# Designing a minibinder against a DjlA N-terminal domain protein

The target is a co-chaperone DjlA N-terminal domain-containing protein from Myxococcota.

Target sequence: MSLANLVPAGVKPSTEQSDVLLELAYLATAVDGRLDDEELAAFKLLVGRLHGKAPSDSAVDALLDRFAGNVEHAEISERVQKLAPALPEGLRPLAFKLAVGLGVADLDASEEESDLQVVLAEALGLDEDRVDELTAEVFASLDAGEES

Starting binder: PSEAEWRRASERSARHLMKNIRVNVALMMKYGASARRVALLMMERIEELWRRHQRTAMPEVVQEVRDFIERTLAKVPEKFPELRRFLEKLLAL

The two are predicted to dock like this:
Amino acid sequence: MSLANLVPAGVKPSTEQSDVLLELAYLATAVDGRLDDEELAAFKLLVGRLHGKAPSDSAVDALLDRFAGNVEHAEISERVQKLAPALPEGLRPLAFKLAVGLGVADLDASEEESDLQVVLAEALGLDEDRVDELTAEVFASLDAGEES
Amino acid sequence: PSEAEWRRASERSARHLMKNIRVNVALMMKYGASARRVALLMMERIEELWRRHQRTAMPEVVQEVRDFIERTLAKVPEKFPELRRFLEKLLAL
């Protein structure tokens, strides 16, 4: 629930832009090609929030299969660098926040995940201060959600 | 591992650690009580990362992180005593 709340009211990306946002979040989090149960649940809610309706399990599986297939024979960082410029500048901070939010359920990001976040930030044109600010916003948002 | 590999791993560990410290500082200074639980959990993780870094990384890269922590502490106002005590704890390790 808290992850879907990172998408501001009134933000309505195209279907293609939504799928880029979802793929970038997957790539930055699924370093070993897998989402754990909590990440998968968060991903499903995010798909619903971005597409405007709750997805079927088969639709989510199809998206994840496609994303995994895109990096089967390529470096994750290479895929990130191809995808990120496709987003309009106004969606780039959101792309970064969604990627951080999907990966931080247990506050145990690996060094590899941290490096991928740097690659993502550079591909999105975000400098270090902006990255730190956006990351703190995500963490603060998750804690505020738990107060309810 | 070669010296080059050791340096690369040390610098990777340092970047990760310093990023976690910067985010924790931002949480405490900008969000305060509303992010306190997450900030405290992150402090525990940072201490674990710092202890591991000191055991395994090149001494000159460890010193880089120590210098960063010192500079960070110098910038934290006195009105954030928990954050200041945390950074002082890290310097004492």

All structures and changes in binding described here are computational predictions, not laboratory measurements.

1. Met42→Phe, in the binder's second helix, is predicted to diminish binding. The ring lies against the target's Phe139, as the methionine did, but the binder's Val23 loses its own contact with that residue. A rigid ring may fit less easily here than a flexible chain. The starting design remains the incumbent.

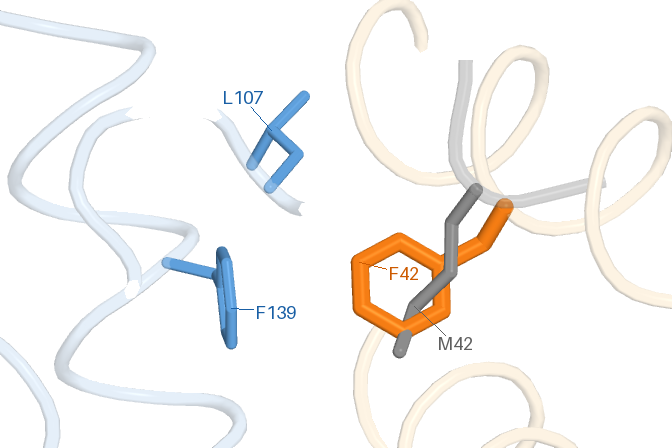
Met42→Phe beside target Leu107 and Phe139, with the old side chain in gray, the new one in orange and target residues in blue. Only one of the repeated predictions is pictured each time, with dashes for its possible hydrogen bonds; a bond that most other predictions lack is treated as absent in the text.

2. Ala9→Met + His16→Phe + Lys19→Arg, all in the first helix, gives a better predicted binder. Position 9 makes no lasting target contact with either side chain. His16 hydrogen-bonded to the target's Ser114 and Ala109 backbone; phenylalanine gives up those bonds and rests against Ser110, Glu111 and Ser114. Lys19 bonded only to the target's Gln117, whereas arginine also reaches Thr135 and both the side chain and backbone of Ser114. Its broad guanidinium group plausibly suits this cluster of acceptors, though the replacements cannot be credited separately. All three pass into the new incumbent.

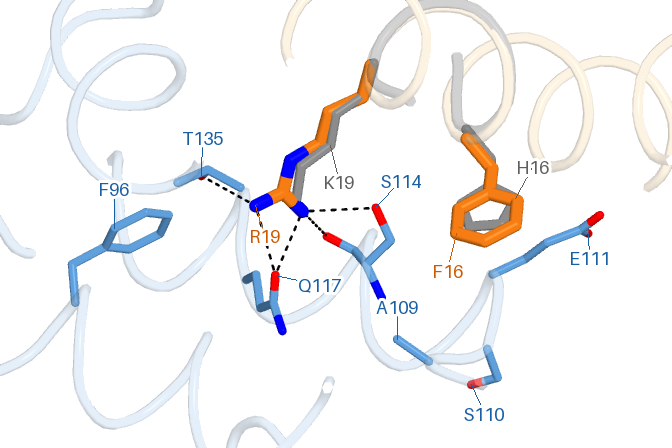
His16→Phe and Lys19→Arg with target Ala109, Ser110, Glu111, Ser114, Gln117 and Thr135.

3. Arg15→His + Val38→Tyr + Arg45→Glu is predicted to diminish binding sharply. Position 15 loses a glancing contact with the target's Asp115, while Tyr38 meets the same target residues as valine, Phe139 and Asp143. At position 45, a salt bridge to Asp108 in a target loop gives way to two negative charges close together. The binder's Arg19 also loses its bond to the Ser114 backbone. Charge repulsion is the likeliest culprit, although it is not tested alone, and the candidate is dropped.

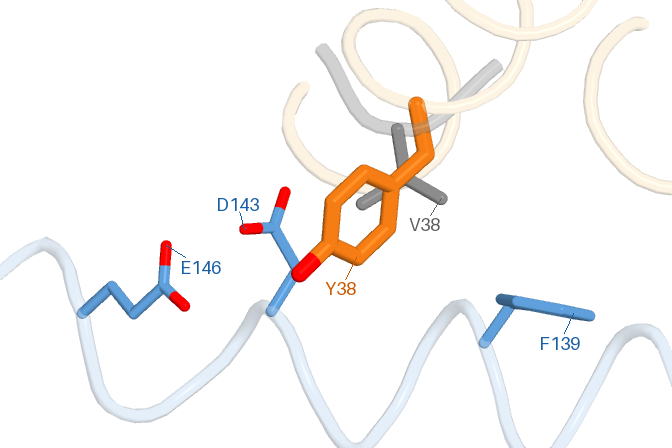
Val38→Tyr with target Phe139, Asp143 and Glu146.

4. Ser34→Glu leaves predicted binding about the same. Both side chains only graze the target's Asp143 from the binder's second helix, probably too loosely for the added charge to matter. The incumbent stands.

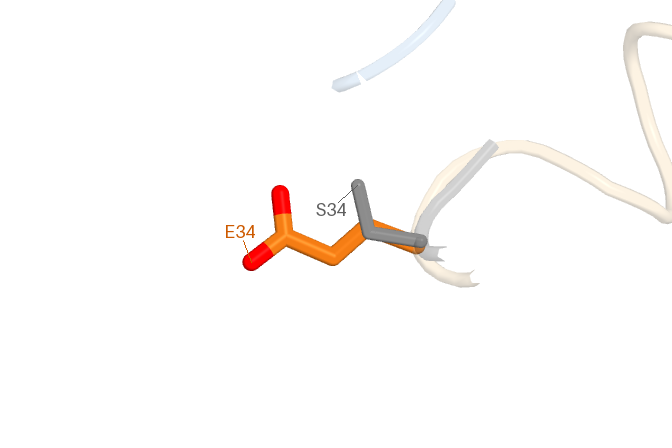
Ser34→Glu, with no target residue near enough to be drawn.

5. With Arg19→Asp, the candidate is a far poorer predicted binder. It can no longer be placed reliably on the target, so there are no new contacts to read. Aspartate is too short to reproduce arginine's bonds to the target's Ser114, Gln117 and Thr135, cannot donate hydrogen bonds in its charged form, and brings negative charge to an acidic surface. Any of these could contribute, and Arg19 stays.

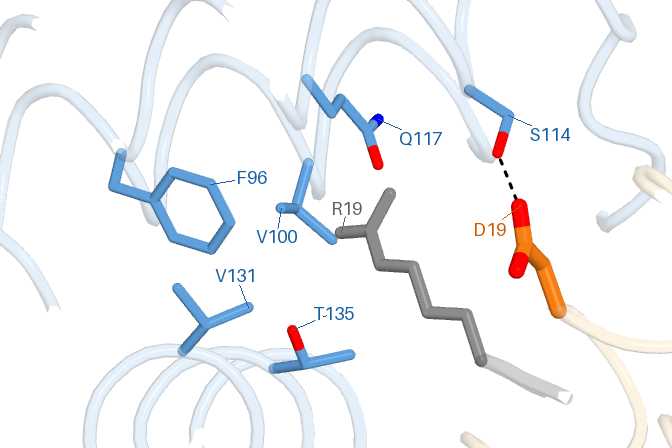
Arg19→Asp among target Phe96, Val100, Ser114, Gln117, Val131 and Thr135.

6. Arg22→Lys + Arg37→Leu + Met42→Gln is predicted to diminish binding greatly. Lys22 keeps the salt bridges to the target's Glu128 and Asp132 but lacks arginine's close packing against them. Leu37 loses a faint contact with the target's Asp143, and Gln42 still meets Phe139, now with a polar amide. Lower positive charge and a less hydrophobic partner for that ring may both cost something, but these modest contact changes do not explain so large a drop. None is kept.

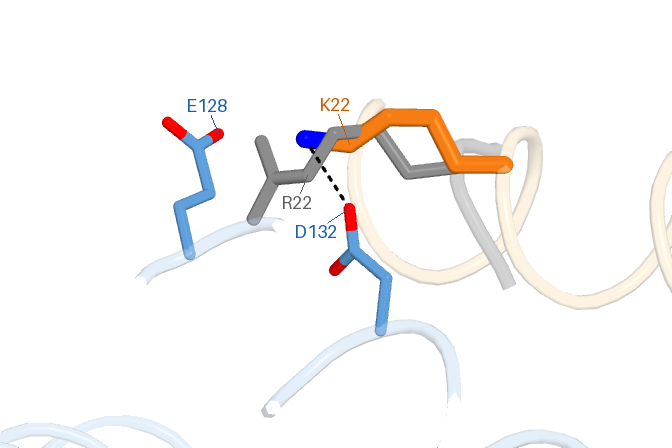
Arg22→Lys with target Glu128 and Asp132.

7. Ala26→Ile is predicted to boost binding. From the first helix, alanine only brushed the target's Ala136. Isoleucine extends across Asp132, Glu133 and Ala136 on a target helix, and the binder's Val23 now touches Ala136 too. The branched side chain appears to fill spare room, since even acidic residues offer carbon atoms to lean against. Ile26 joins the incumbent.

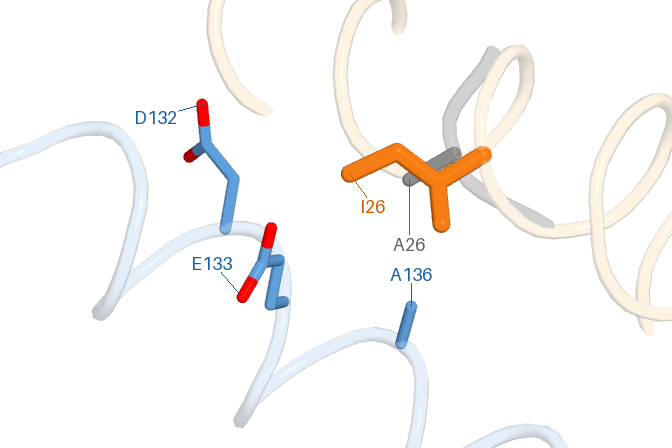
Ala26→Ile with target Asp132, Glu133 and Ala136.

8. Predicted binding is essentially unchanged by Met18→Glu + Met29→Ile + Ser34→Lys. Positions 18 and 29, in the first helix, have no persistent target contact before or after. Serine at 34 skimmed the target's Ala140 and Asp143, and lysine skims only Ala140, forming no salt bridge. This rim position seems indifferent to either charge, and the incumbent is retained.

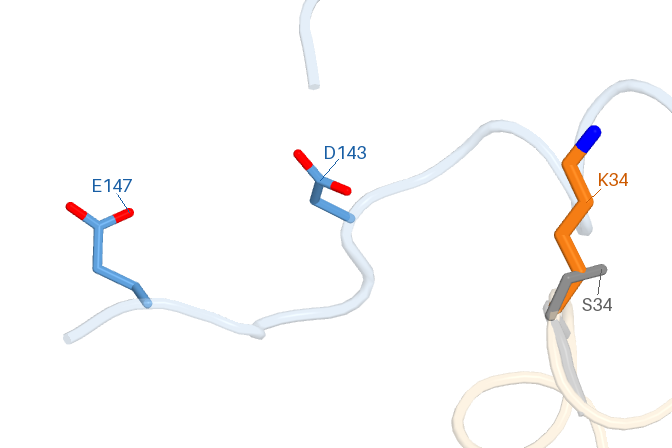
Ser34→Lys with target Asp143 and Glu147.

9. Phe16→His + Arg19→Trp + Ser34→Pro makes a much poorer predicted binder, with no dependable placement on the target. His16 merely restores the starting residue. Bulky tryptophan, however, is unlikely to reproduce arginine's bonds to the target's Ser114, Gln117 and Thr135, and proline could disturb the binder's second helix. Position 19 is a reasonable suspect, but the effects are entangled. The candidate is set aside.

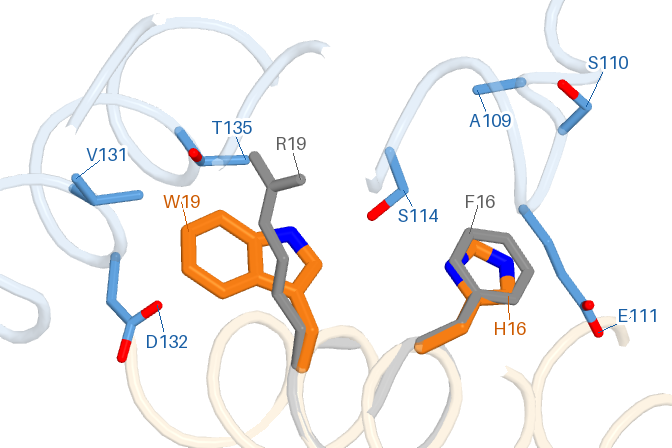
Arg19→Trp and Phe16→His, overlaid on the earlier design's pose, with target Ser110, Glu111, Ser114, Val131, Asp132 and Thr135.

10. Phe16→Arg + Arg22→Tyr + Ala35→Lys is predicted to diminish binding severely, and the docking becomes uncertain. The replacements remove the ring lying against the target's Ser110, Glu111 and Ser114, take away the charge paired with Glu128 and Asp132, and put a long chain where alanine sat against Ala140. Whichever matters most, adding positive residues evidently does not guarantee a better fit to this acidic target. The incumbent holds.

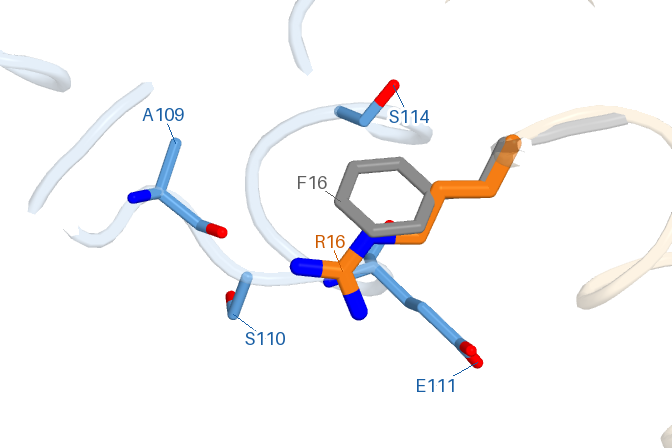
Phe16→Arg, overlaid on the earlier design's pose, with target Ala109, Ser110, Glu111 and Ser114.

11. Ala33→Lys makes little difference to predicted binding. Alanine, in the second helix, had a marginal contact with the target's Glu147, and lysine makes no sustained contact at all. With no salt bridge formed, the charge apparently adds nothing, and it is not adopted.

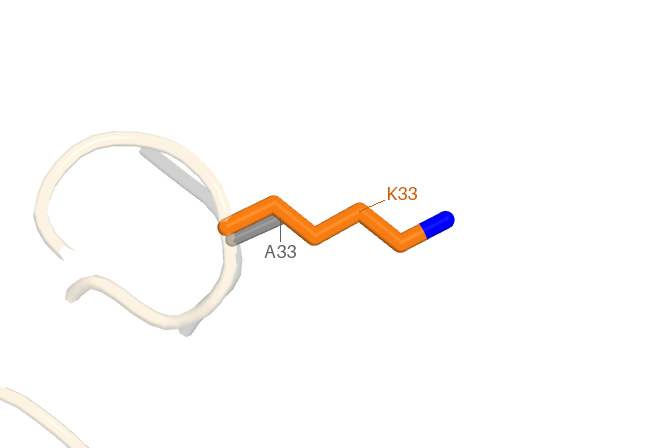
Ala33→Lys, with no target residue within drawing range.

12. A far poorer predicted binder results from Arg12→Asn + Ile26→Asn + Arg45→Tyr, and the binder shifts on the target. Position 12 trades its salt bridge with the target's Asp115 for a hydrogen bond, and touches Val118 instead of Glu112. Asn26 loses isoleucine's contacts, while Tyr45 abandons the Asp108 salt bridge to lie against the target's Leu107, Ala109 and Phe139.

In the shifted pose, the binder's Arg8 and Arg15 pair with the target's Asp115 and Glu122. The binder's Phe16 leaves Ser110 and Glu111 for Gln117, and Arg19 loses a bond to Ser114. The new contacts seem a poor substitute for the old arrangement, and the candidate is discarded.

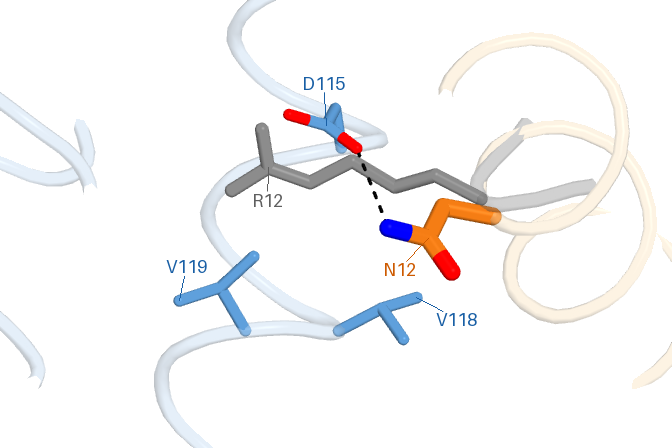
Arg12→Asn, with the old binder overlaid on the new pose, beside target Asp115, Val118 and Val119.

13. Ser13→Phe + Arg22→Lys + Val38→Ser yields a comparable predicted binder. Position 13 just brushes the target's Glu111 either way. Lys22 holds on to the target's Asp132 but releases Glu128, while Ser38 stays against Phe139 and hydrogen-bonds to Asp143 through both side chain and backbone. Elsewhere, the binder's Lys30 gains a salt bridge to Glu133, and its Leu27 loses touch with Ala140. Gains and losses may cancel. Lys22 is tolerated here, which suggests it was not solely responsible for the drop in candidate 6. The incumbent is unchanged.

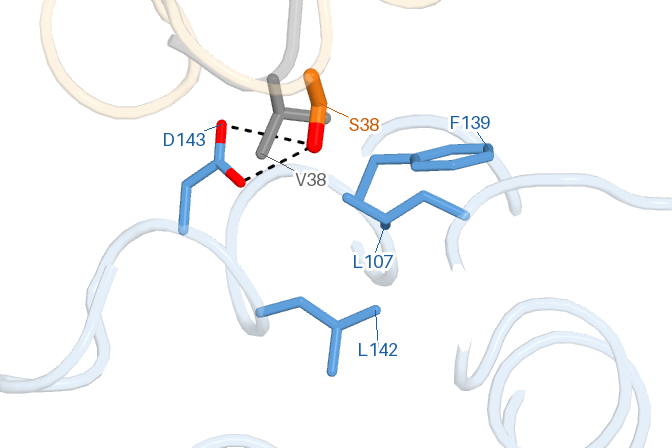
Val38→Ser with target Leu107, Phe139, Leu142 and Asp143.

14. Arg19→Leu + Leu27→Ile + Tyr31→Phe is predicted to diminish binding drastically, leaving no trustworthy pose. Leucine's side chain cannot hydrogen-bond to the target's Ser114, Gln117 or Thr135. The other replacements are subtler, moving a branch point next to the target's Ala136, Phe139 and Ala140 and removing a hydroxyl from the ring beside Glu137. Losing Arg19 is the obvious explanation, but the others are not cleared, and none goes forward.

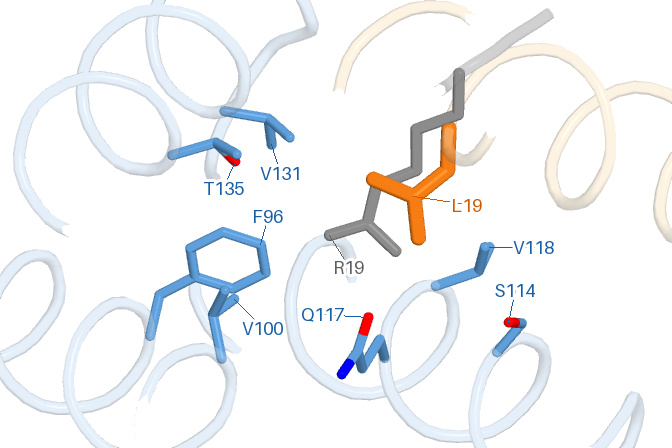
Arg19→Leu among target Phe96, Val100, Ser114, Gln117, Val118, Val131 and Thr135.

15. Arg19→His + Val23→Phe + Arg37→Ala is a much poorer predicted binder, and its position on the target is unresolved. Histidine lacks arginine's reach and reliable charge. Phenylalanine may crowd the spot where valine meets the target's Thr135 and Ala136. Arg37 only skirted the target's Asp143 and Glu146, so its removal seems the smaller concern. The incumbent keeps its place.

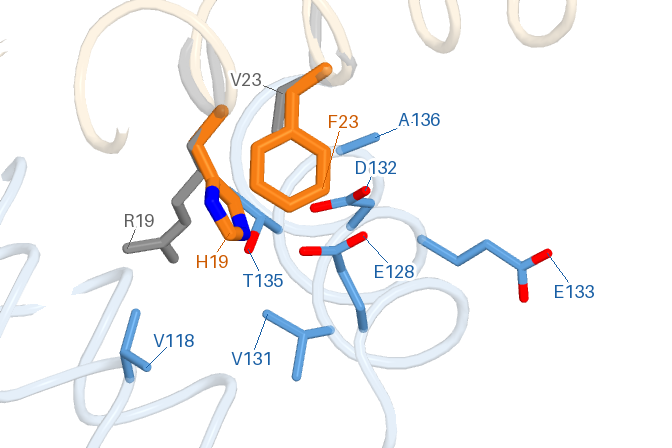
Arg19→His and Val23→Phe, overlaid on the earlier design's pose, with target Val118, Val131, Asp132, Thr135 and Ala136.

16. Leu27→Met + Tyr31→Ser + Arg37→Lys is predicted to diminish binding steeply, without a credible docked structure. Leu27 and Tyr31, a turn apart on the first helix, jointly covered the target's Ala136 and Ala140, with leucine also reaching Phe139 and tyrosine Glu137. Serine would leave much of that surface bare, probably a greater loss than either of the two more conservative replacements. The candidate is rejected.

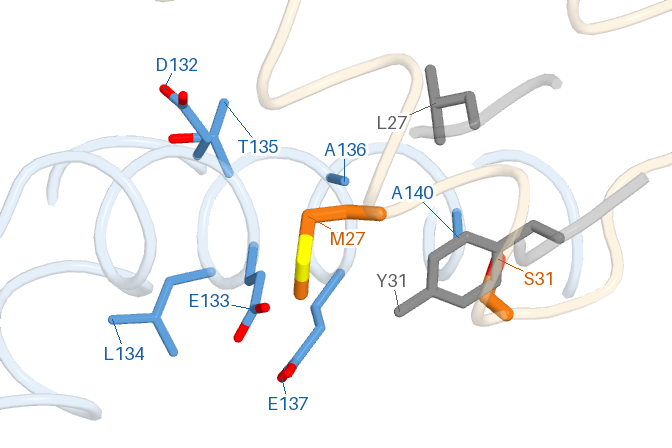
Leu27→Met and Tyr31→Ser, overlaid on the earlier design's pose, with target Glu133, Ala136, Glu137 and Ala140.

17. Tyr31→His gives a far poorer predicted binder, again with no reliable pose. This time the loss belongs to position 31 alone. A smaller, more polar ring presumably covers the target's Ala136, Glu137 and Ala140 less well. Phenylalanine and serine appeared only alongside other replacements, so whether tyrosine's hydroxyl matters remains open. Tyr31 stays.

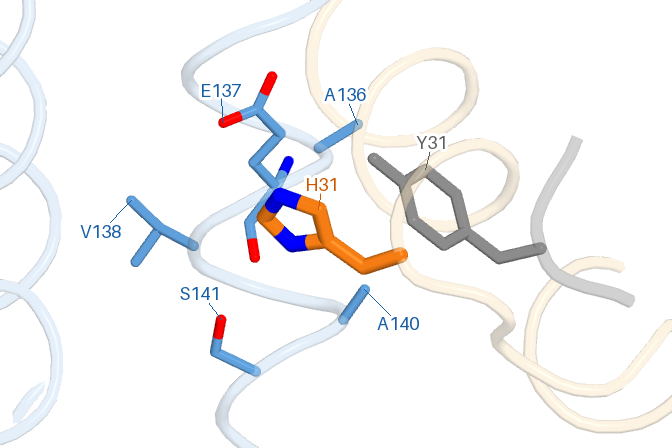
Tyr31→His, overlaid on the earlier design's pose, with target Ala136, Glu137 and Ala140.

18. Arg19→Pro + Leu27→Trp + Ala35→Gly is predicted to diminish binding heavily, and no convincing complex emerges. Proline removes the bonds to the target's Ser114, Gln117 and Thr135 and may kink the first helix. Tryptophan may be too large for leucine's place against the target's Ala136, Phe139 and Ala140, while glycine deletes the methyl group touching Ala140. Their shares cannot be separated, and none is retained.

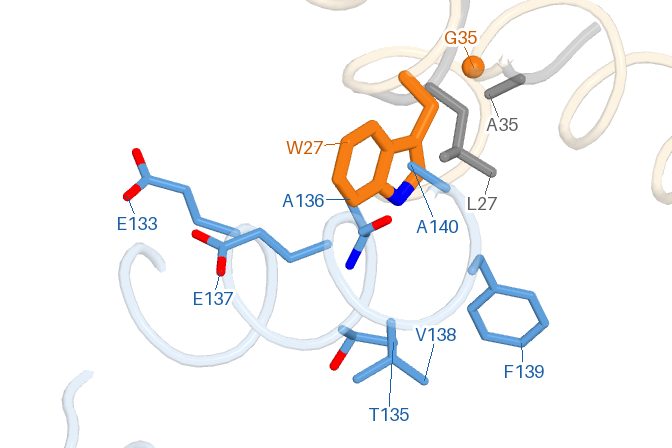
Leu27→Trp and Ala35→Gly, overlaid on the earlier design's pose, with target Ala136, Phe139 and Ala140.

The best design overall is candidate 7, carrying Ala9→Met + His16→Phe + Lys19→Arg + Ala26→Ile. It is a far better predicted binder than the starting design, with a confidently modelled interface.

Final binder: PSEAEWRRMSERSARFLMRNIRVNVILMMKYGASARRVALLMMERIEELWRRHQRTAMPEVVQEVRDFIERTLAKVPEKFPELRRFLEKLLAL

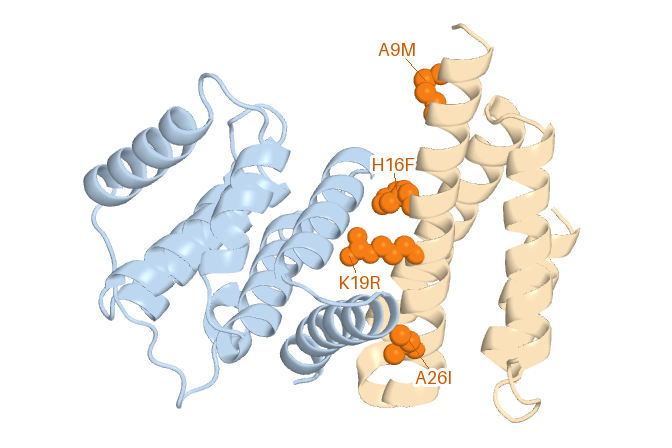
The final complex, with the target in pale blue, the binder in pale orange and the side chains that differ from the start as orange spheres.

Against this target, the predictions favor well-placed positive charges around closely fitted hydrophobic side chains. At binder position 19 they favor a long, positive hydrogen-bond donor, with arginine linking the target's Ser114, Gln117 and Thr135, and Phe16 lying nearby. The binder's Arg12 and Arg15 pair with the target's Asp115, Arg22 with Glu128 and Asp132, and Arg45 with Asp108, though none of these is tested alone. Along the target helix from Asp132 to Asp143, the favored binder residues are Val23, Ile26, Leu27 and Tyr31, supported by Ala35 and Val38. Single replacements give the clearest evidence for Arg19, Ile26 and Tyr31.

The predictions argue against aspartate at binder position 19, histidine at 31 and phenylalanine at 42. Less directly, they discourage other departures from arginine at 19, an acid facing the target's Asp108, and trading away the established salt bridges or hydrophobic cover. Peripheral binder positions such as 18, 29, 33 and 34 tolerate some variation but show no predicted gain from it.